Designing an antibody against a putative zinc ribbon protein

How can an antibody cover exposed methionines and leucines while also satisfying the charged and polar groups around them? That is the problem posed by this site, a mix of helices and loops on a putative zinc ribbon domain-containing protein from Bacteroidota. All structures and binding outcomes here are computed predictions, and none comes from an assay.

Target sequence: MENKIICQSCGMPLDTEAVKGTEKNGLKSNEYCKYCYEDGTFKNPKMNLEDMENNVKNQMKKLELHEYAIQKAVNILPALKRWKSN

Starting antibody Fv: VH: EVQLVESGAEVKKPGASVKVSCKASGYSFTIHLMHWVRQAPGQRLEWMGWILPLYDKTKYSQKFQDRVTITRDTSASTAYMELSSLRSEDTAIYYCARDDILRNFAGGGENAPKEFYWGQGTLVTVSS VL: QSALTQPASVSGSPGQSITISCTGTSSNIGYNDDVSWFQQHPGKAPKLMLYDVSKRPSGVSSRFSGSKSGNTASLTISGLQAEDEADYYCSSEAGSYVEVFGGGTKLTVL

HC and LC mark the antibody's heavy and light chains, each numbered sequentially rather than by an antibody scheme. Every step is compared with the parent sequence, the best design up to that point.

What does HC H32D do, replacing a CDR-H1 histidine that only grazes target Y35? It is predicted to boost binding and joins the parent sequence. The aspartate makes no steady target contact, while HC L52 gains packing on target L63 and HC D100 loses packing on target Y35. These shifts offer no clear explanation.

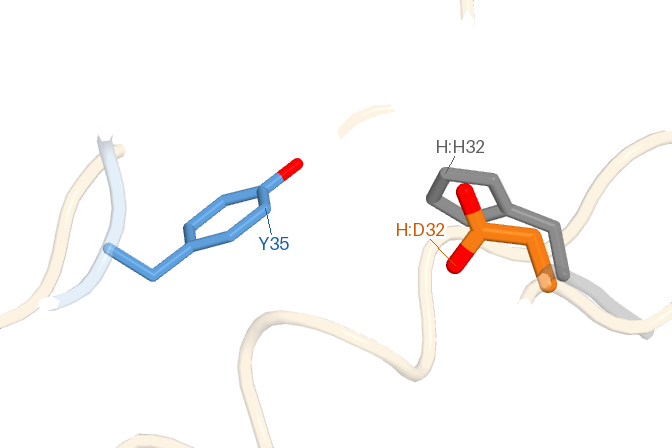
HC H32D near target Y35, with the old side chain gray, the new one orange and target residues blue. Throughout, dashed lines are the polar contacts of just the one model drawn; the description keeps to bonds found in a majority of the models.

In CDR-H1, HC S28 hydrogen-bonds to target D15 and rests against V19. How does HC S28L fare? Computed binding goes down, so serine stays. Leucine packs on target P13 and V19 but cannot donate a side-chain hydrogen bond, and the extra nonpolar contact apparently does not repay that loss.

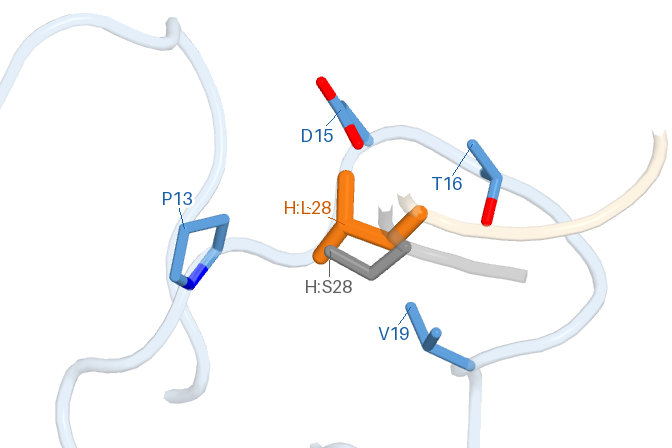
HC S28L with target P13, D15, T16 and V19.

What about HC L102H/A112V in CDR-H3, where the leucine touches target M12, V19 and Y35, and the alanine touches Y35? The result is a predicted gain, and both mutations are kept. Histidine packs on target M12, C33 and Y35, and valine reaches target K43 as well as Y35, although HC E115 loses its salt bridge to target K34. A closer fit around the tyrosine may be responsible, but neither mutation can be credited alone.

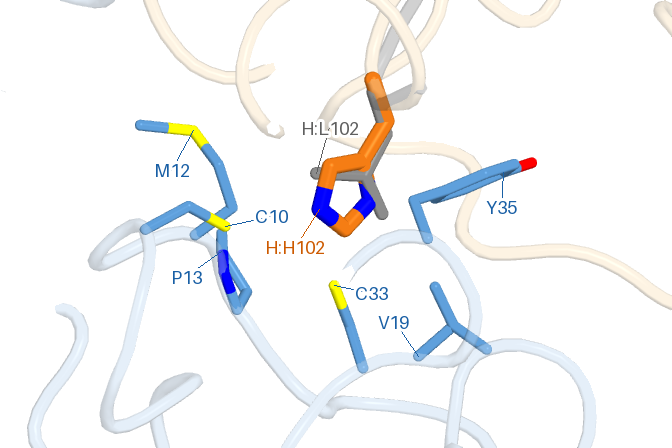
HC L102H with target C10, M12, P13, V19, C33 and Y35.

HC G26 brushes target A18, HC K59 forms a salt bridge with target E64, and the backbone of HC G107 hydrogen-bonds to target N44. What follows from HC G26Q/K59D/G107P? The predicted effect is negative, and the set is dropped. Glutamine still only brushes A18, and aspartate loses E64. Proline packs on target M47, M52 and N55 but gives up the N44 bond. The HC E115 salt bridge returns, yet the charge reversal near E64 and the lost backbone bond plausibly outweigh it.

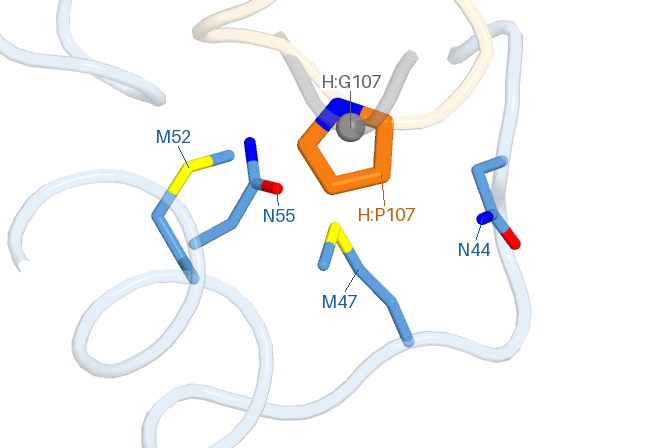
HC G107P with target N44, M47, M52 and N55.

What happens with HC S28G/R103Y, which changes the serine bonded to target D15 and an arginine lying against target Y35? The pair is predicted to diminish binding and is set aside. Glycine merely skims target T16 and V19, and the new tyrosine hardly meets Y35. HC D100 gains contact with Y35, but HC H102 and F105 lose target C33 and M12, respectively. Both replacements of HC S28 forfeit the D15 bond, a possible shared cause, though here the other mutation may contribute.

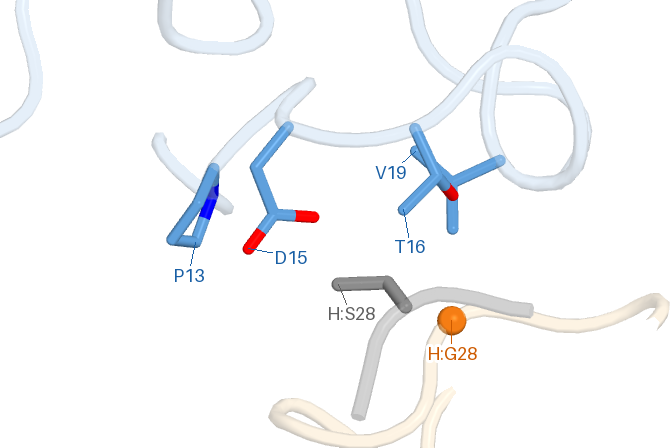
HC S28G with target P13, D15, T16 and V19.

HC I31 packs on target M12 and P13, HC L52 in CDR-H2 packs on target L63, and LC E99 has no steady target contact. Where does HC I31T/L52Y with LC E99M lead? Computed binding goes up, and all three enter the parent sequence. Threonine and tyrosine keep their predecessors' partners, and methionine also stays clear of the target. HC H102 picks up target V19, while HC L33 loses target L63 and LC S96 loses a bond to the target K62 backbone. The contacts do not reveal which mutation helps.

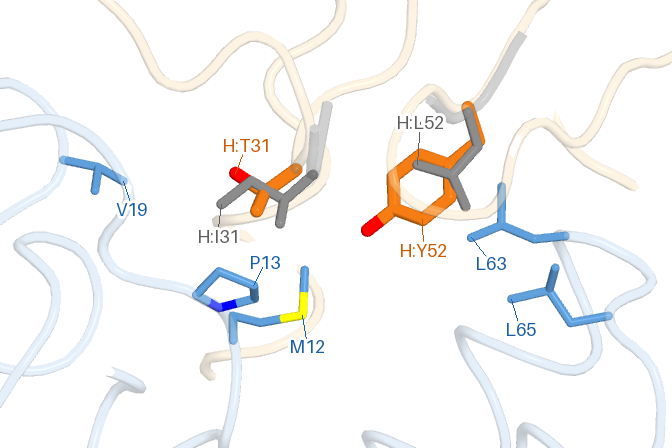
HC I31T/L52Y with target M12, P13, V19, L63 and L65.

How does the interface respond to HC Y52I/Y55F/H102F? The old residues touch, in turn, target L63; M60, L65 and A69; and M12, V19, C33 and Y35. A large predicted loss follows, and the parent sequence stands. Isoleucine keeps L63, but HC F55 loses A69 and HC F102 retains only M12. HC R98 also loses a hydrogen bond to target Y35. All three mutations remove polar groups, and the shrunken contacts at HC 102 make it a suspect, without proving it the cause.

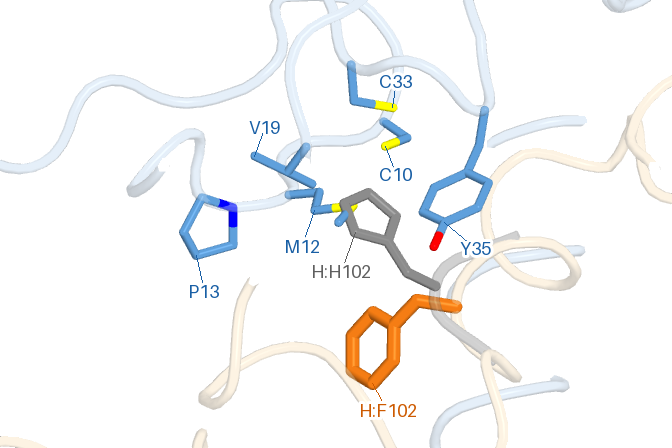
HC H102F with target C10, M12, P13, V19, C33 and Y35.

HC K57 packs on target E64 and L65 and bonds to the E64 backbone, while HC N104 packs on target Q59 and bonds through its backbone to N55. What is the effect of HC K57S/N104S? Predicted binding is about level, and the pair is not adopted. HC S57 only grazes target L63 and L65, whereas HC S104 keeps both interactions. The lysine's contacts seem dispensable, and a backbone bond can survive a change of side chain.

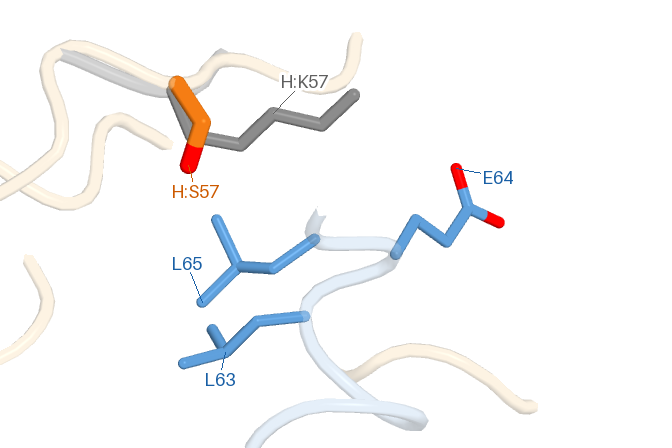
HC K57S with target L63, E64 and L65.

What comes of HC F105L, given that this CDR-H3 ring touches target M12, V56, Q59, M60 and L63, and its backbone bonds to N55? Computed binding hardly moves, so phenylalanine remains. Leucine keeps M12, Q59 and the backbone bond. HC Y52 gains target L65 and HC A106 gains target C10, which may compensate for the smaller side chain.

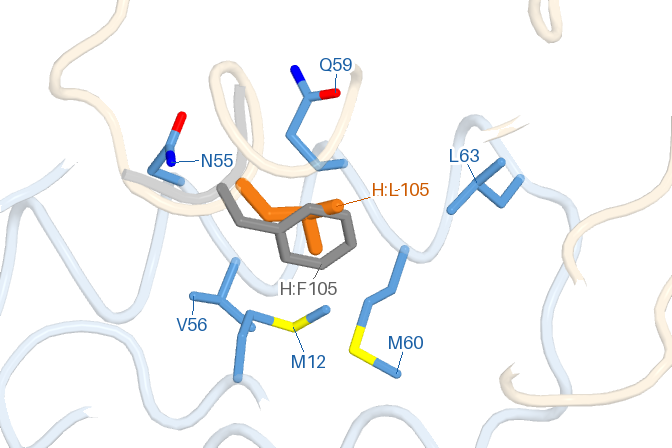
HC F105L with target M12, N55, V56, Q59, M60 and L63.

In CDR-L3, LC Y97 hydrogen-bonds to target Q59 and packs on K62 and L63. What does LC Y97K bring? The predicted effect is neutral, and tyrosine is retained. Lysine barely reaches K62 and L63, but HC L33, Y52 and A106 gain packing on target L63, L65 and C36, respectively. The heavy chain may be taking up the slack.

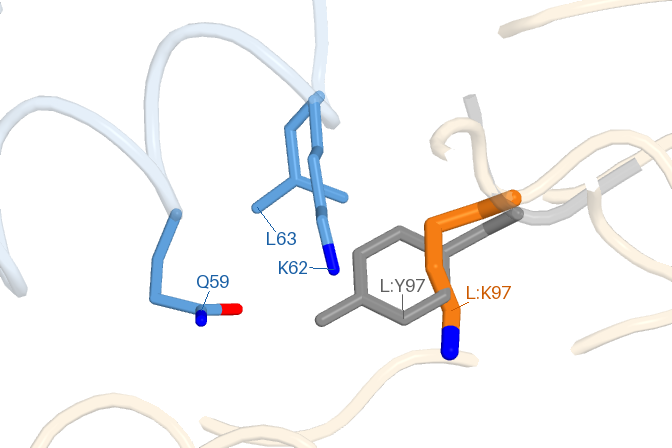
LC Y97K with target Q59, K62 and L63.

And HC Y52L with LC Y97F, changing two tyrosines that touch target L63, the second also contacting Q59 and K62? There is no clear predicted gain or loss, and neither is kept. Both replacements preserve their packing, and HC N104 bonds to target Q59 as the tyrosine's bond disappears. Since leucine returns at little apparent cost, HC L52Y may not have driven the earlier gain.

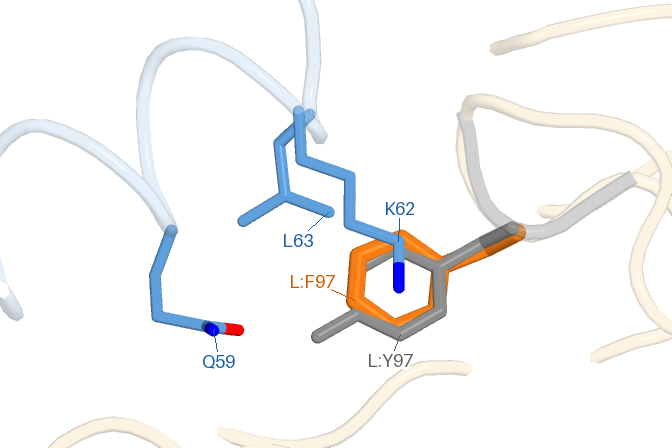
LC Y97F with target Q59, K62 and L63.

LC S96 bonds to and packs on target E64, LC Y97 contacts target Q59, K62 and L63, and HC F105 spans target M12 and the helix around Q59. How does HC F105L with LC S96D/Y97L compare? Computed binding stays much the same, as does the parent sequence. HC L105 keeps M12, Q59 and its N55 bond, and LC L97 packs on K62 and L63. The aspartate loses E64, perhaps through repulsion, and LC E93 loses its salt bridge to target K62. This light-chain edge appears forgiving.

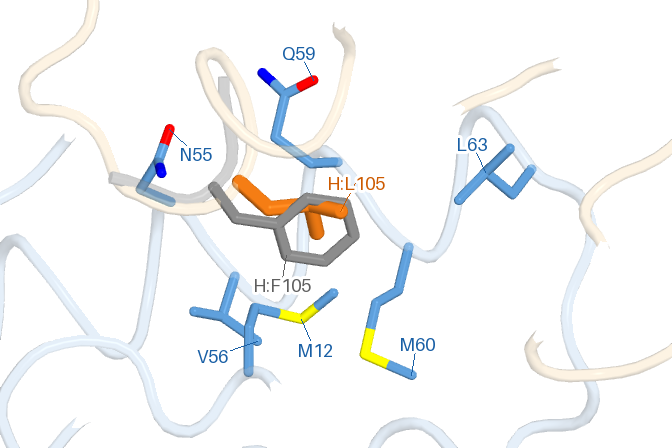
HC F105L with target M12, N55, V56, Q59, M60 and L63.

Does side-chain shape matter in HC I101L, where the CDR-H3 isoleucine packs on target L63? Predicted binding is essentially unchanged, and isoleucine stays. Leucine makes the same contact, suggesting that either branching pattern serves.

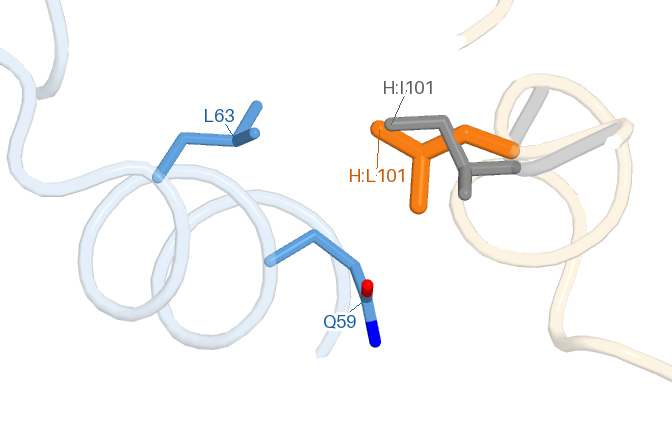
HC I101L with target Q59 and L63.

What does LC Y97F do alone, removing the hydroxyl from a residue that bonds to target Q59 and packs on K62 and L63? The predicted effect is again neutral, so it is not carried forward. The ring keeps its packing, and HC N104 bonds to Q59, possibly standing in for the hydroxyl.

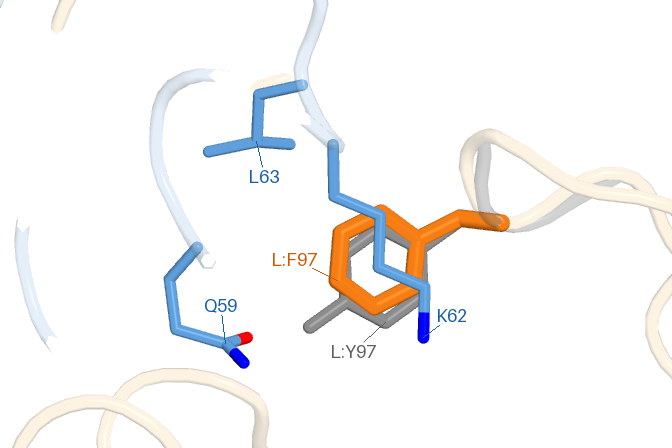
LC Y97F with target Q59, K62 and L63.

What about HC Y52I alone, at the tyrosine lying on target L63? Computed binding holds steady, and the parent sequence is unaltered. Isoleucine still packs on L63, and HC L54 gains target M12. This suggests that the large predicted loss with HC Y52I/Y55F/H102F arose from one or both of the other mutations, or from the combination.

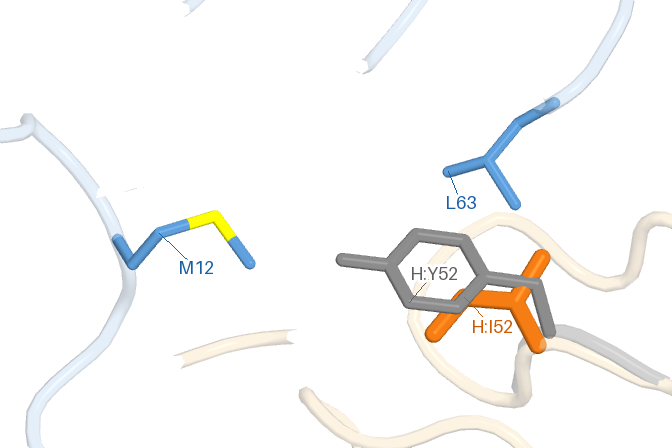
HC Y52I with target M12 and L63.

HC Y52 touches target L63, HC R103 touches target Y35, and HC F105 covers target M12, V56, Q59, M60 and L63. What results from HC Y52G/R103I/F105G? Computed binding goes down sharply, and the variant is discarded. It has no reliable modelled position on the target, so new contacts cannot be read. Two glycines probably strip away nonpolar packing and loosen the loops, though the arginine's replacement may also matter.

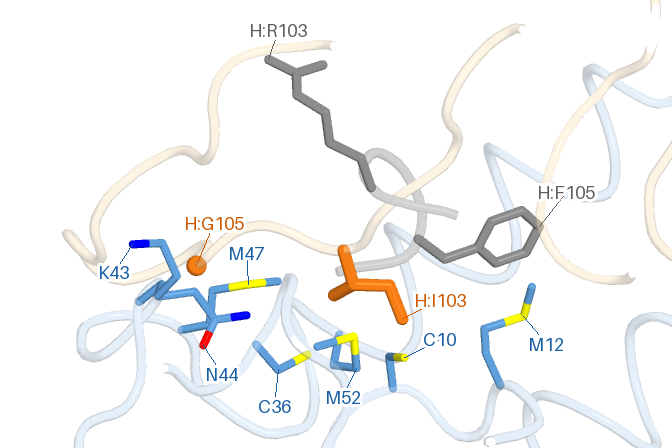
HC F105G/R103I laid onto the parent's pose, with target C10, M12, C36, K43, N44, M47 and M52.

How does HC Y52R/L54P/R103P perform, replacing residues that pack on target L63, P13 and Y35, respectively? It is predicted to diminish binding greatly and is not kept. Again the model cannot place the antibody with confidence. Prolines could distort CDR-H2 and CDR-H3, and arginine puts charge beside a nonpolar patch, but these effects cannot be separated.

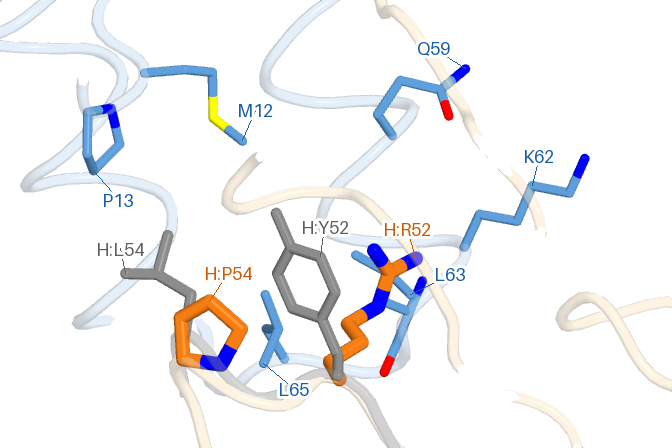
HC Y52R/L54P laid onto the parent's pose, with target M12, P13, Q59, K62, L63 and L65.

The best design overall carries HC I31T/H32D/L52Y/L102H/A112V and LC E99M. It shows a large predicted gain over the start, with a confidently modelled interface.

Final sequence: VH: EVQLVESGAEVKKPGASVKVSCKASGYSFTTDLMHWVRQAPGQRLEWMGWIYPLYDKTKYSQKFQDRVTITRDTSASTAYMELSSLRSEDTAIYYCARDDIHRNFAGGGENVPKEFYWGQGTLVTVSS VL: QSALTQPASVSGSPGQSITISCTGTSSNIGYNDDVSWFQQHPGKAPKLMLYDVSKRPSGVSSRFSGSKSGNTASLTISGLQAEDEADYYCSSEAGSYVMVFGGGTKLTVL

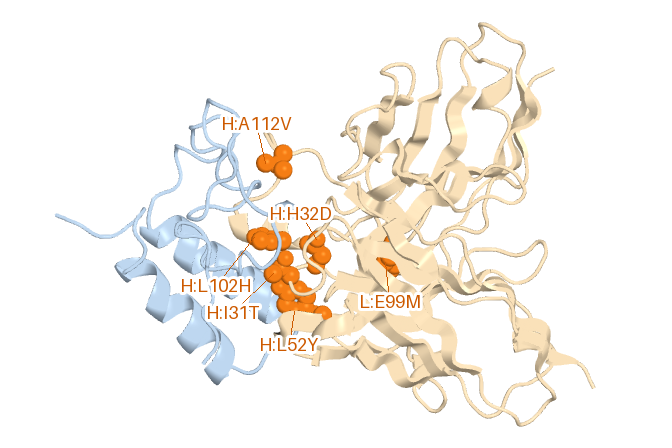
The whole final complex, with the target pale blue, the antibody pale orange and side chains that differ from the start as orange spheres.

So what does this target want? The predictions favor nonpolar cover for target M12, M60, L63 and L65, supplied by HC W50, Y52, Y55, I101 and F105. Exact shape seems flexible: HC 52 accepts tyrosine, leucine or isoleucine, HC 101 isoleucine or leucine, and HC 105 phenylalanine or leucine. Around target Y35, they favor HC H102 and V112 together, with HC R103 retained.

At the polar rim, the predictions favor a small hydrogen-bond donor at HC 28 for target D15, and probably lysine at HC 59 for target E64 and glycine at HC 107 for target N44. HC 57, HC 104 and LC 97 appear more tolerant. On the evidence of combined mutations, they argue against making HC 55 and 102 both phenylalanine, cutting the nonpolar contacts back to glycine, or putting prolines and a new charge into the central contact loops.